Designing a binder for a charged bacterial surface

A surface crowded with charged side chains poses an awkward chemical problem. Water already solvates those groups well, so a binder has to replace the hydrogen bonds it displaces while finding enough nonpolar surface to pack against. The site here, on a bacterial orphan protein or possibly one domain of it, was a helix rich in acids and bases, flanked by a strand and loops.

Target sequence: MKKTFTLNHEKIKYPRMVDAAKHEVKKYLKRERNKTLPVDADYWAFDCKFGNTAEDAQVVHVAEISNSISEIEKQGLESFYVEIIARAAQRQVQDFDDEV

The starting design was a 90-residue minibinder that faced the site with a beta sheet: GEYEDENATVIELEKGDVNLIGYKEGNEADIILSFMDDEEINRVAMSVDLSKKRDEIKEKVMKYAKNLEKLAEEPKEVEELVDELLKKVQ

Co-folded model of the target and the binder:
Amino acid sequence: MKKTFTLNHEKIKYPRMVDAAKHEVKKYLKRERNKTLPVDADYWAFDCKFGNTAEDAQVVHVAEISNSISEIEKQGLESFYVEIIARAAQRQVQDFDDEV
Amino acid sequence: GEYEDENATVIELEKGDVNLIGYKEGNEADIILSFMDDEEINRVAMSVDLSKKRDEIKEKVMKYAKNLEKLAEEPKEVEELVDELLKKVQ
């Protein structure tokens, strides 16, 4: 997904538009994680970018997207750009825990 | 699911690839419809007057949903979600 979310609306309150955007992104990620993997893959990884615009977008971890949307709300911005590209991935037996 | 925001009851419903979020506050509801496929989210948002007849509210929602090609291809799912929402809020 490569999408600009618009948060301003003629009648819908700004916090509602922000809340809805967070829920839509969360549901999108859930659907992508549950898709049938290719034969040689173990899981879905996500390569993500986030910014005020597509031109300003920077690499972020997928877990940071919800907080990034909250930061947009704190600034009162009327839109944001998010990129979420699913990539089929394999776990490696010799790999060390990357979360360390 | 359902939860309270400061001034609204929030209702989330889904059927197939269609998602509905409703924000009920008194006689008004804000509705966000979205279609989710493999690579995108398509969304449309509107406000409705819950004091109107159910058929009038459904006609407005279906009119807004037709602005998105993917939602216009799923009229039964959209209609069923709107019916379920209206049962909860009217």
């Amino acid at each position: 997904m490569k999408k600009t979310f618009t948060l301003n609306h003629e009648k819908i309150k700004y916090p509602r538009m922000v809340d809805a955007a967070k829920h839509e992104v969360k549901k999108y990620l859930k659907r992508e994680r549950n898709k049938t993997l290719p034969v040689d893959a173990d899981y879905w990884a996500f390569d993500c970018k986030f910014g005020n615009t597509a031109e300003d977008a920077q690499v972020v971890h997928v877990a940071e997207i919800s907080n990034s949307i909250s930061e947009i709300e704190k600034q009162g911005l009327e839109s944001f750009y998010v990129e979420i590209i699913a990539r089929a991935a394999q776990r490696q037996v010799q790999d060390f825990d990357d979360e360390v | 699911g359902e939860y309270e925001d400061e001034n609204a009851t929030v209702i989330e419903l889904e059927k197939g690839d269609v998602n509905l979020i409703g924000y009920k506050e008194g006689n008004e509801a804000d509705i966000i419809l979205s279609f989710m496929d493999d690579e995108e989210i398509n969304r449309v948002a509107m406000s409705v007057d819950l004091s109107k007849k159910r058929d009038e509210i459904k006609e407005k929602v279906m009119k807004y949903a037709k602005n998105l090609e993917k939602l216009a291809e799923e009229p039964k799912e959209v209609e069923e979600l709107v019916d379920e929402l209206l049962k909860k809020v009217q």

All structures and changes in binding were computed, and none was checked by experiment. Each trial mutated the best binder so far, called the working design. Residues belong to the binder unless assigned to the target.

The first trial put isoleucine in place of Met46, a strand residue that grazed target His9 and Ile12. Due to this mutation, the predicted interaction was reinforced, and the variant became the working design. Ile46 only brushed target Ile12, so its contacts did not explain the gain.

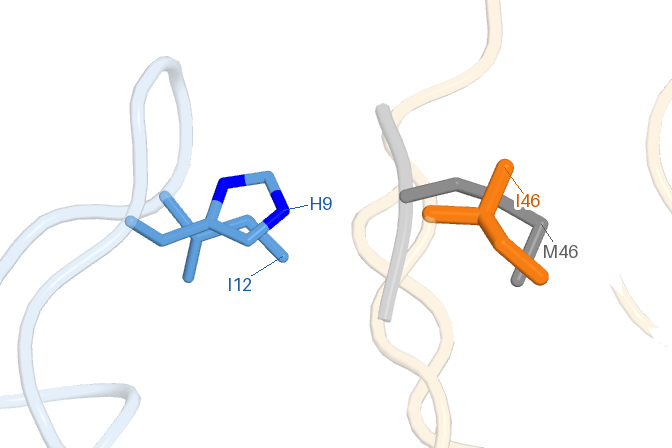
Isoleucine in place of Met46 near target His9 and Ile12, with the old side chain gray, the new one orange and target residues blue. Here and below, any dashes link polar atoms that lie close in one sampled model; only those that persist from model to model count as bonds in the text.

Next came proline in place of both Asp38 and Ala45, isoleucine in place of Arg43, and phenylalanine in place of Ile46. Asp38, in a loop, had paired with target Lys35, Arg43 with target Glu24, and the Ala45 backbone had hydrogen-bonded to target His9. These mutations severely compromised predicted affinity. All three links vanished, while Phe46 stayed peripheral. Proline has no backbone NH to donate, which may have mattered at position 45.

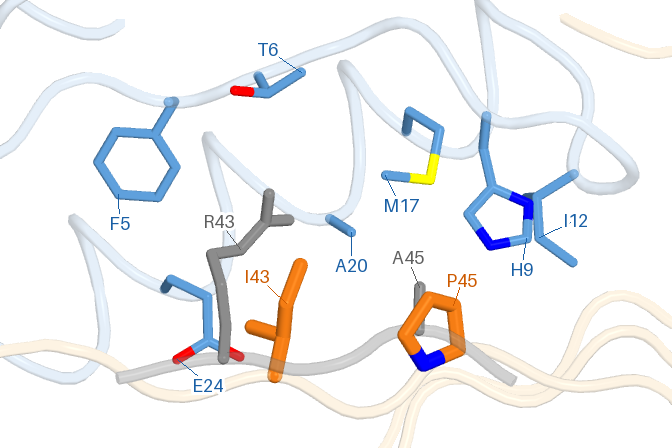
Isoleucine in place of Arg43 and proline in place of Ala45, with target Phe5, His9, Met17 and Glu24.

Another trial combined aspartate in place of Glu6, lysine in place of Asn19, proline in place of Ala45, and asparagine in place of Glu74. The glutamates had no steady contacts, Asn19 skimmed target Lys27 and Arg31, and Ala45 bonded to target His9. For this set, the model expected binding to fall sharply. No reliable complex emerged. Proline was again a suspect, as was a lysine beside two positive target residues.

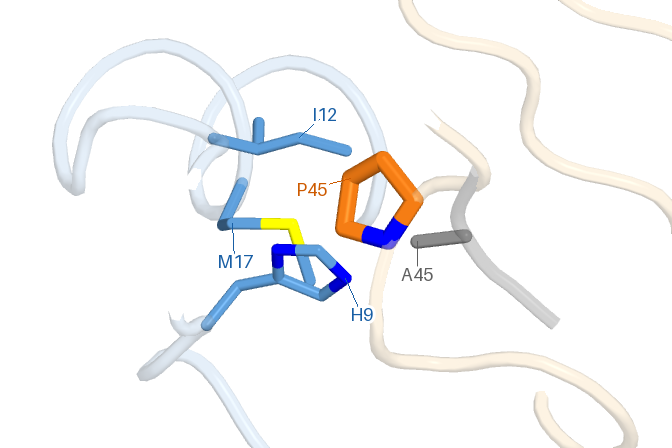
Proline in place of Ala45, overlaid on the earlier pose, with target His9, Ile12 and Met17.

Then came lysine in place of Glu14, tryptophan in place of Asp17, and asparagine in place of Glu25. These acids had formed salt bridges with target Lys27, Arg31, and the Lys13 and Arg16 pair, respectively. Under this variant, the predicted interaction was strongly disfavoured. Only Trp17 kept a contact, lying against target Arg31, which probably could not repay the lost charge pairing.

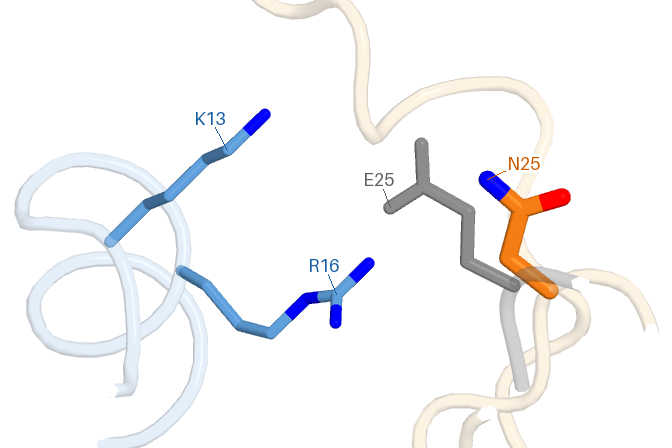
Asparagine in place of Glu25, with target Lys13 and Arg16.

The next variant had proline in place of Asp5, histidine in place of Tyr23, isoleucine in place of Met36, and glycine in place of Ser47. Asp5 had grazed target Arg16, Tyr23 had hydrogen-bonded to target Asp19 and the Ala20 backbone, Met36 had stretched along target Glu24, Lys27, Tyr28 and Arg31, and Ser47 had rested on target Lys11. Relative to the working design, predicted binding deteriorated greatly. His23 lost target Ala20, Ile36 stopped packing against target Arg31, and Gly47 left target Lys11. Shorter reach at several positions was a plausible cause.

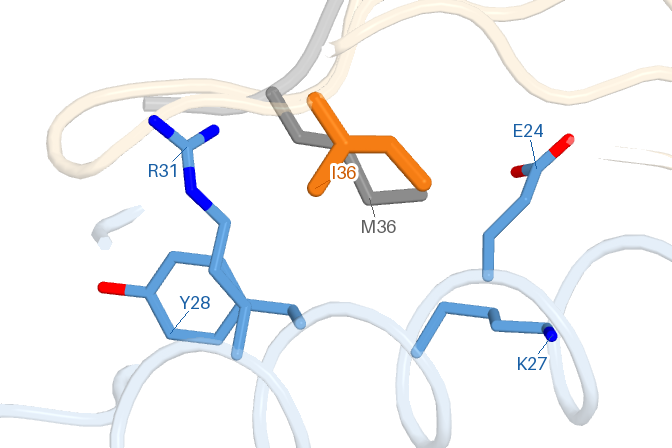
Isoleucine in place of Met36, with target Glu24, Lys27, Tyr28 and Arg31.

Glutamate in place of Tyr3 was tried with valine in place of Ala8, leucine in place of Asn19, and glutamate in place of Leu68. Tyr3 had hydrogen-bonded to target Asp19 and His23, while the others touched little or nothing. The predicted interaction was essentially undisturbed, and the working design was retained. Glu3 sat near the like charge of target Asp19, but Leu19 settled against target Glu24 and Lys27, so losses and gains may have cancelled.

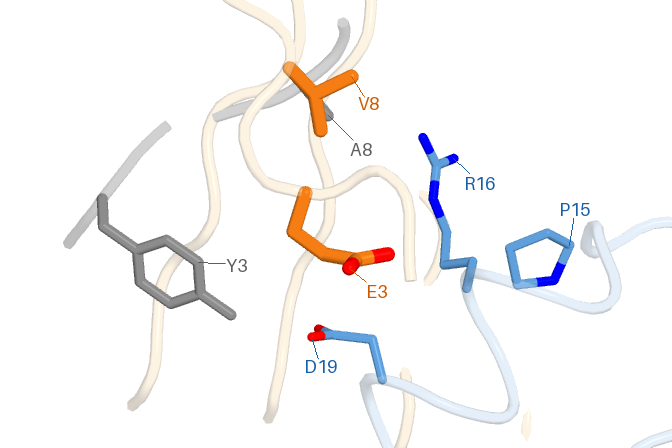
Glutamate in place of Tyr3 and valine in place of Ala8, with the old binder overlaid on the new pose near target Pro15, Arg16 and Asp19.

Glutamine in place of Asn19, at the fringe of target Lys27 and Arg31, was tested alone. This mutation compromised predicted affinity. Gln19 packed against target Lys27, but Gly16 and Met36 each lost a contact with target Arg31, perhaps outweighing that gain.

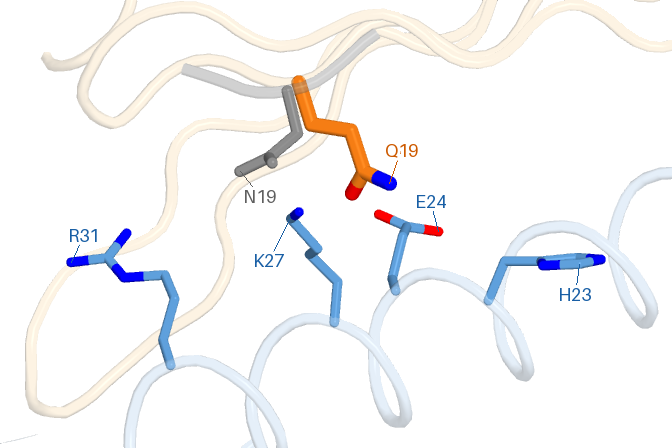
Glutamine in place of Asn19, with target His23, Glu24, Lys27 and Arg31.

Serine in place of Asn19 followed, with arginine in place of Ile21 and phenylalanine in place of Ile46. Ile21 had rested on target Ala20, and the other two were marginal contacts. For this trio, the model expected binding to rise, and it became the working design. Arg21 kept that packing, formed a salt bridge with target Asp19 and hydrogen-bonded to target His23. Ser19 lay against target Lys27, and Phe46 remained peripheral. Arginine's long stem and charged tip seemed well suited here, though its share of the gain was not isolated.

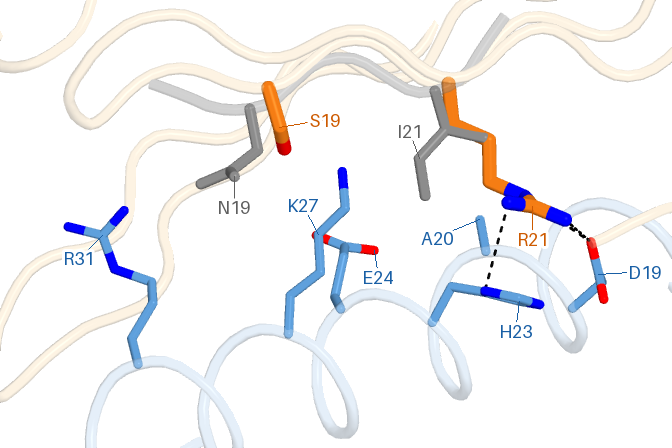
Arginine in place of Ile21 and serine in place of Asn19, with target Asp19, Ala20, His23 and Lys27.

The next trial introduced tryptophan in place of Asp30 and tyrosine in place of both Asp38 and Arg43. The originals had paired with target Arg16, Lys35 and Glu24, respectively. Under this variant, interaction was predicted to be heavily disfavoured. The model found no convincing arrangement, possibly because bulky rings had displaced charge partners across the site.

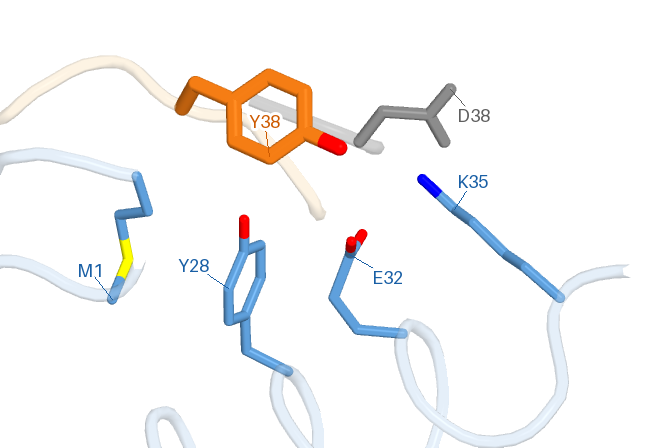
Tyrosine in place of Asp38, overlaid on the earlier pose, with target Met1, Tyr28, Glu32 and Lys35.

Glutamate in place of Tyr23 changed a mid-sheet residue that packed on target Arg16 and Asp19 and hydrogen-bonded to that stretch of helix. Compared with the working design, predicted binding deteriorated drastically, and no dependable pose remained. Glutamate lacks both the ring and the hydroxyl donor, and it would probably repel target Asp19.

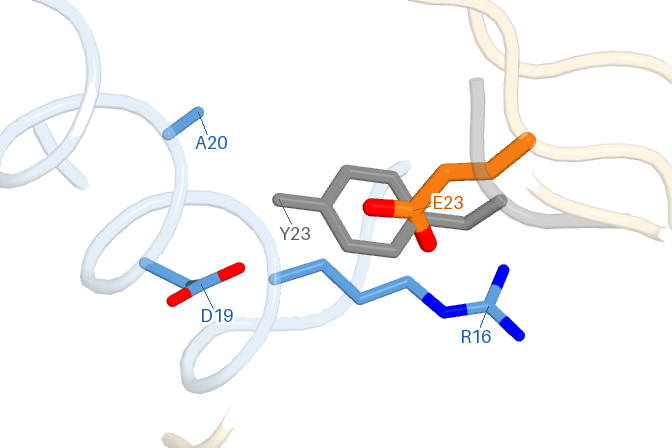
Glutamate in place of Tyr23, with target Arg16, Asp19 and Ala20.

Then came asparagine in place of both Asp5 and Asp17, lysine in place of Met36, and alanine in place of Arg43. The aspartates had paired with target Arg16 and Arg31, Met36 had lain along the helix, and Arg43 had touched target Phe5 and Glu24. Due to these mutations, the predicted interaction was badly undermined. The complex could not be placed with confidence. Lost salt bridges, lost packing and a lysine near target Lys27 and Arg31 could all have contributed.

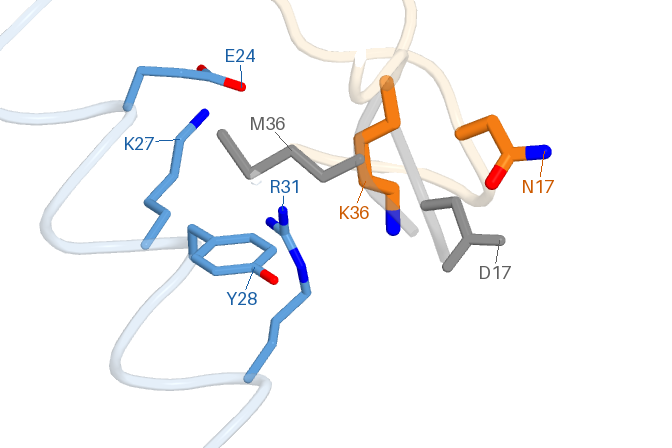
Lysine in place of Met36 and asparagine in place of Asp17, with target Glu24, Lys27, Tyr28 and Arg31.

Isoleucine in place of Arg21 was combined with glycine in place of Glu25 and glutamine in place of Ile31. Arg21 had engaged target Asp19 and His23, Glu25 had bridged target Lys13 and Arg16, and Ile31 had skimmed target Ile12. The mutations greatly compromised predicted affinity. Ile21 still packed on target Ala20 and His23, but the salt bridges from positions 21 and 25 were gone, the likeliest cause.

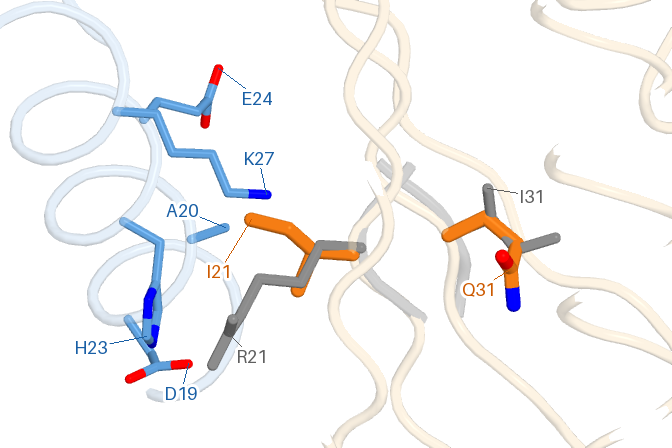
Isoleucine in place of Arg21 and glutamine in place of Ile31, with target Asp19, Ala20 and His23.

Another variant carried phenylalanine in place of both Asp5 and Ile32, glycine in place of Glu40, and isoleucine in place of Arg43. Asp5 had paired with target Arg16, Ile32 had touched target Ala20, Glu40 had no lasting contact, and Arg43 had bonded to target Thr6 and Glu24. For these mutations, the model expected binding to rise, and all were carried forward. Binder Phe5 covered target Pro15, Arg16 and Asp19, Phe32 spanned target Ile12, Met17 and Ala20, and Ile43 packed on target Phe5 and Glu24. Broader nonpolar contact apparently outweighed the lost salt bridges. Ile43 had also appeared in a much poorer variant, so its own contribution was unclear.

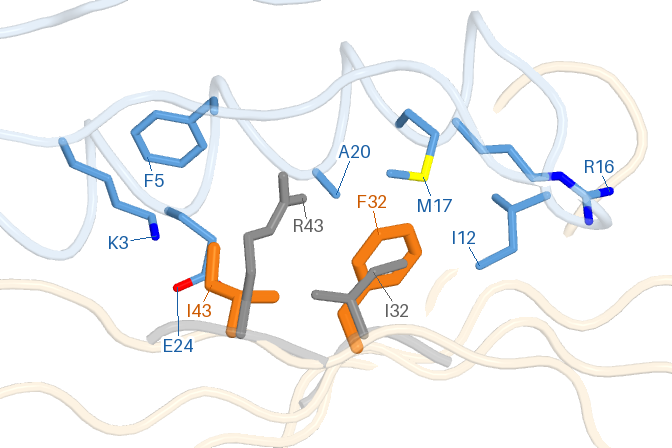
Isoleucine in place of Arg43 and phenylalanine in place of Ile32, with target Phe5, Ile12, Met17, Ala20 and Glu24.

Histidine in place of Phe46 altered a residue that only brushed target His9 and Ile12. Under this variant, the predicted interaction was about the same, and Phe46 stayed. His46 made equally light contact, suggesting that the target asked little of this side chain.

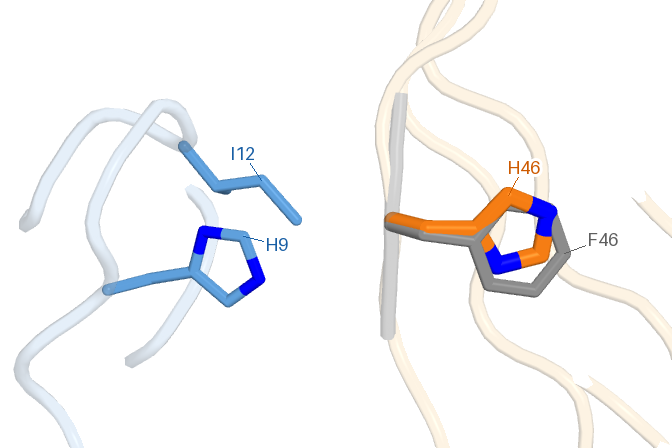
Histidine in place of Phe46, with target His9 and Ile12.

Histidine in place of Tyr23 was then tested alone, at the position touching target Arg16, Asp19 and Ala20. Relative to the working design, predicted binding deteriorated. His23 kept only its packing on target Arg16. As before, the smaller ring seemed unable to reach the backbone of target Ala20.

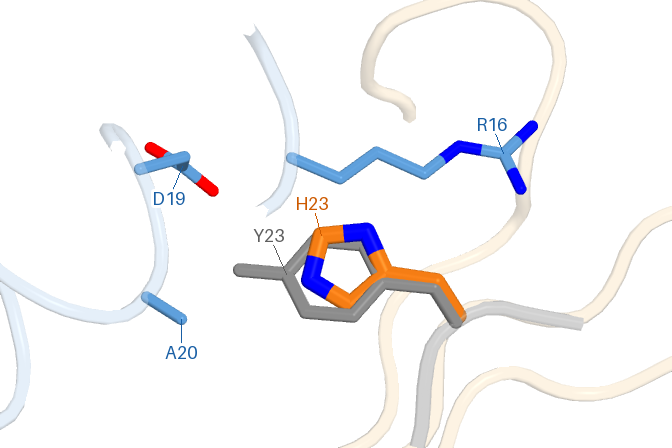
Histidine in place of Tyr23, with target Arg16, Asp19 and Ala20.

A further trial put glutamate in place of both Phe32 and Ile43, and histidine in place of Met36. These residues had packed around target Met17, Phe5 and Tyr28, respectively. Due to these mutations, the predicted interaction was severely undermined. No credible pose survived, probably because charges had been placed against nonpolar patches and near target Glu24.

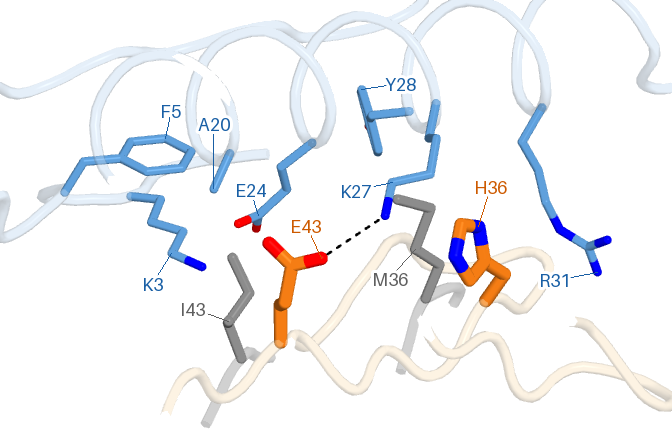
Histidine in place of Met36 and glutamate in place of Ile43, with target Phe5, Glu24, Lys27, Tyr28 and Arg31.

The best design overall carried Phe5, Ser19, Arg21, Phe32, Gly40, Ile43 and Phe46. Its interface was modelled with confidence, and it was predicted to bind far better than the start.

Final sequence: GEYEFENATVIELEKGDVSLRGYKEGNEADIFLSFMDDEGINIVAFSVDLSKKRDEIKEKVMKYAKNLEKLAEEPKEVEELVDELLKKVQ

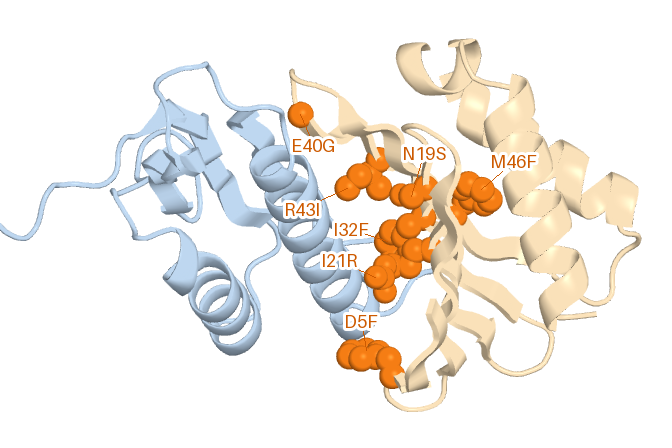
The final complex, with the target pale blue, the binder pale orange and side chains that differ from the start as orange spheres.

For this target, the predictions favoured nonpolar packing bordered by matched charges. Tyr23 had the clearest support, with its ring and hydroxyl against target Arg16, Asp19 and Ala20. Evidence from combined mutations favoured aromatic rings at binder positions 5 and 32, arginine at 21, a long nonpolar chain at 36 and a hydrophobic one at 43. It also supported keeping acids at 17, 25, 30 and 38 opposite the target's lysines and arginines. Ile41 and Ala45 supplied backbone hydrogen bonds to target Lys3 and His9, while position 46 accepted varied side chains. The predictions argued against replacing Tyr23, glutamine at 19, proline at 45, acids on the nonpolar patches, and removing salt bridges without ample packing in return.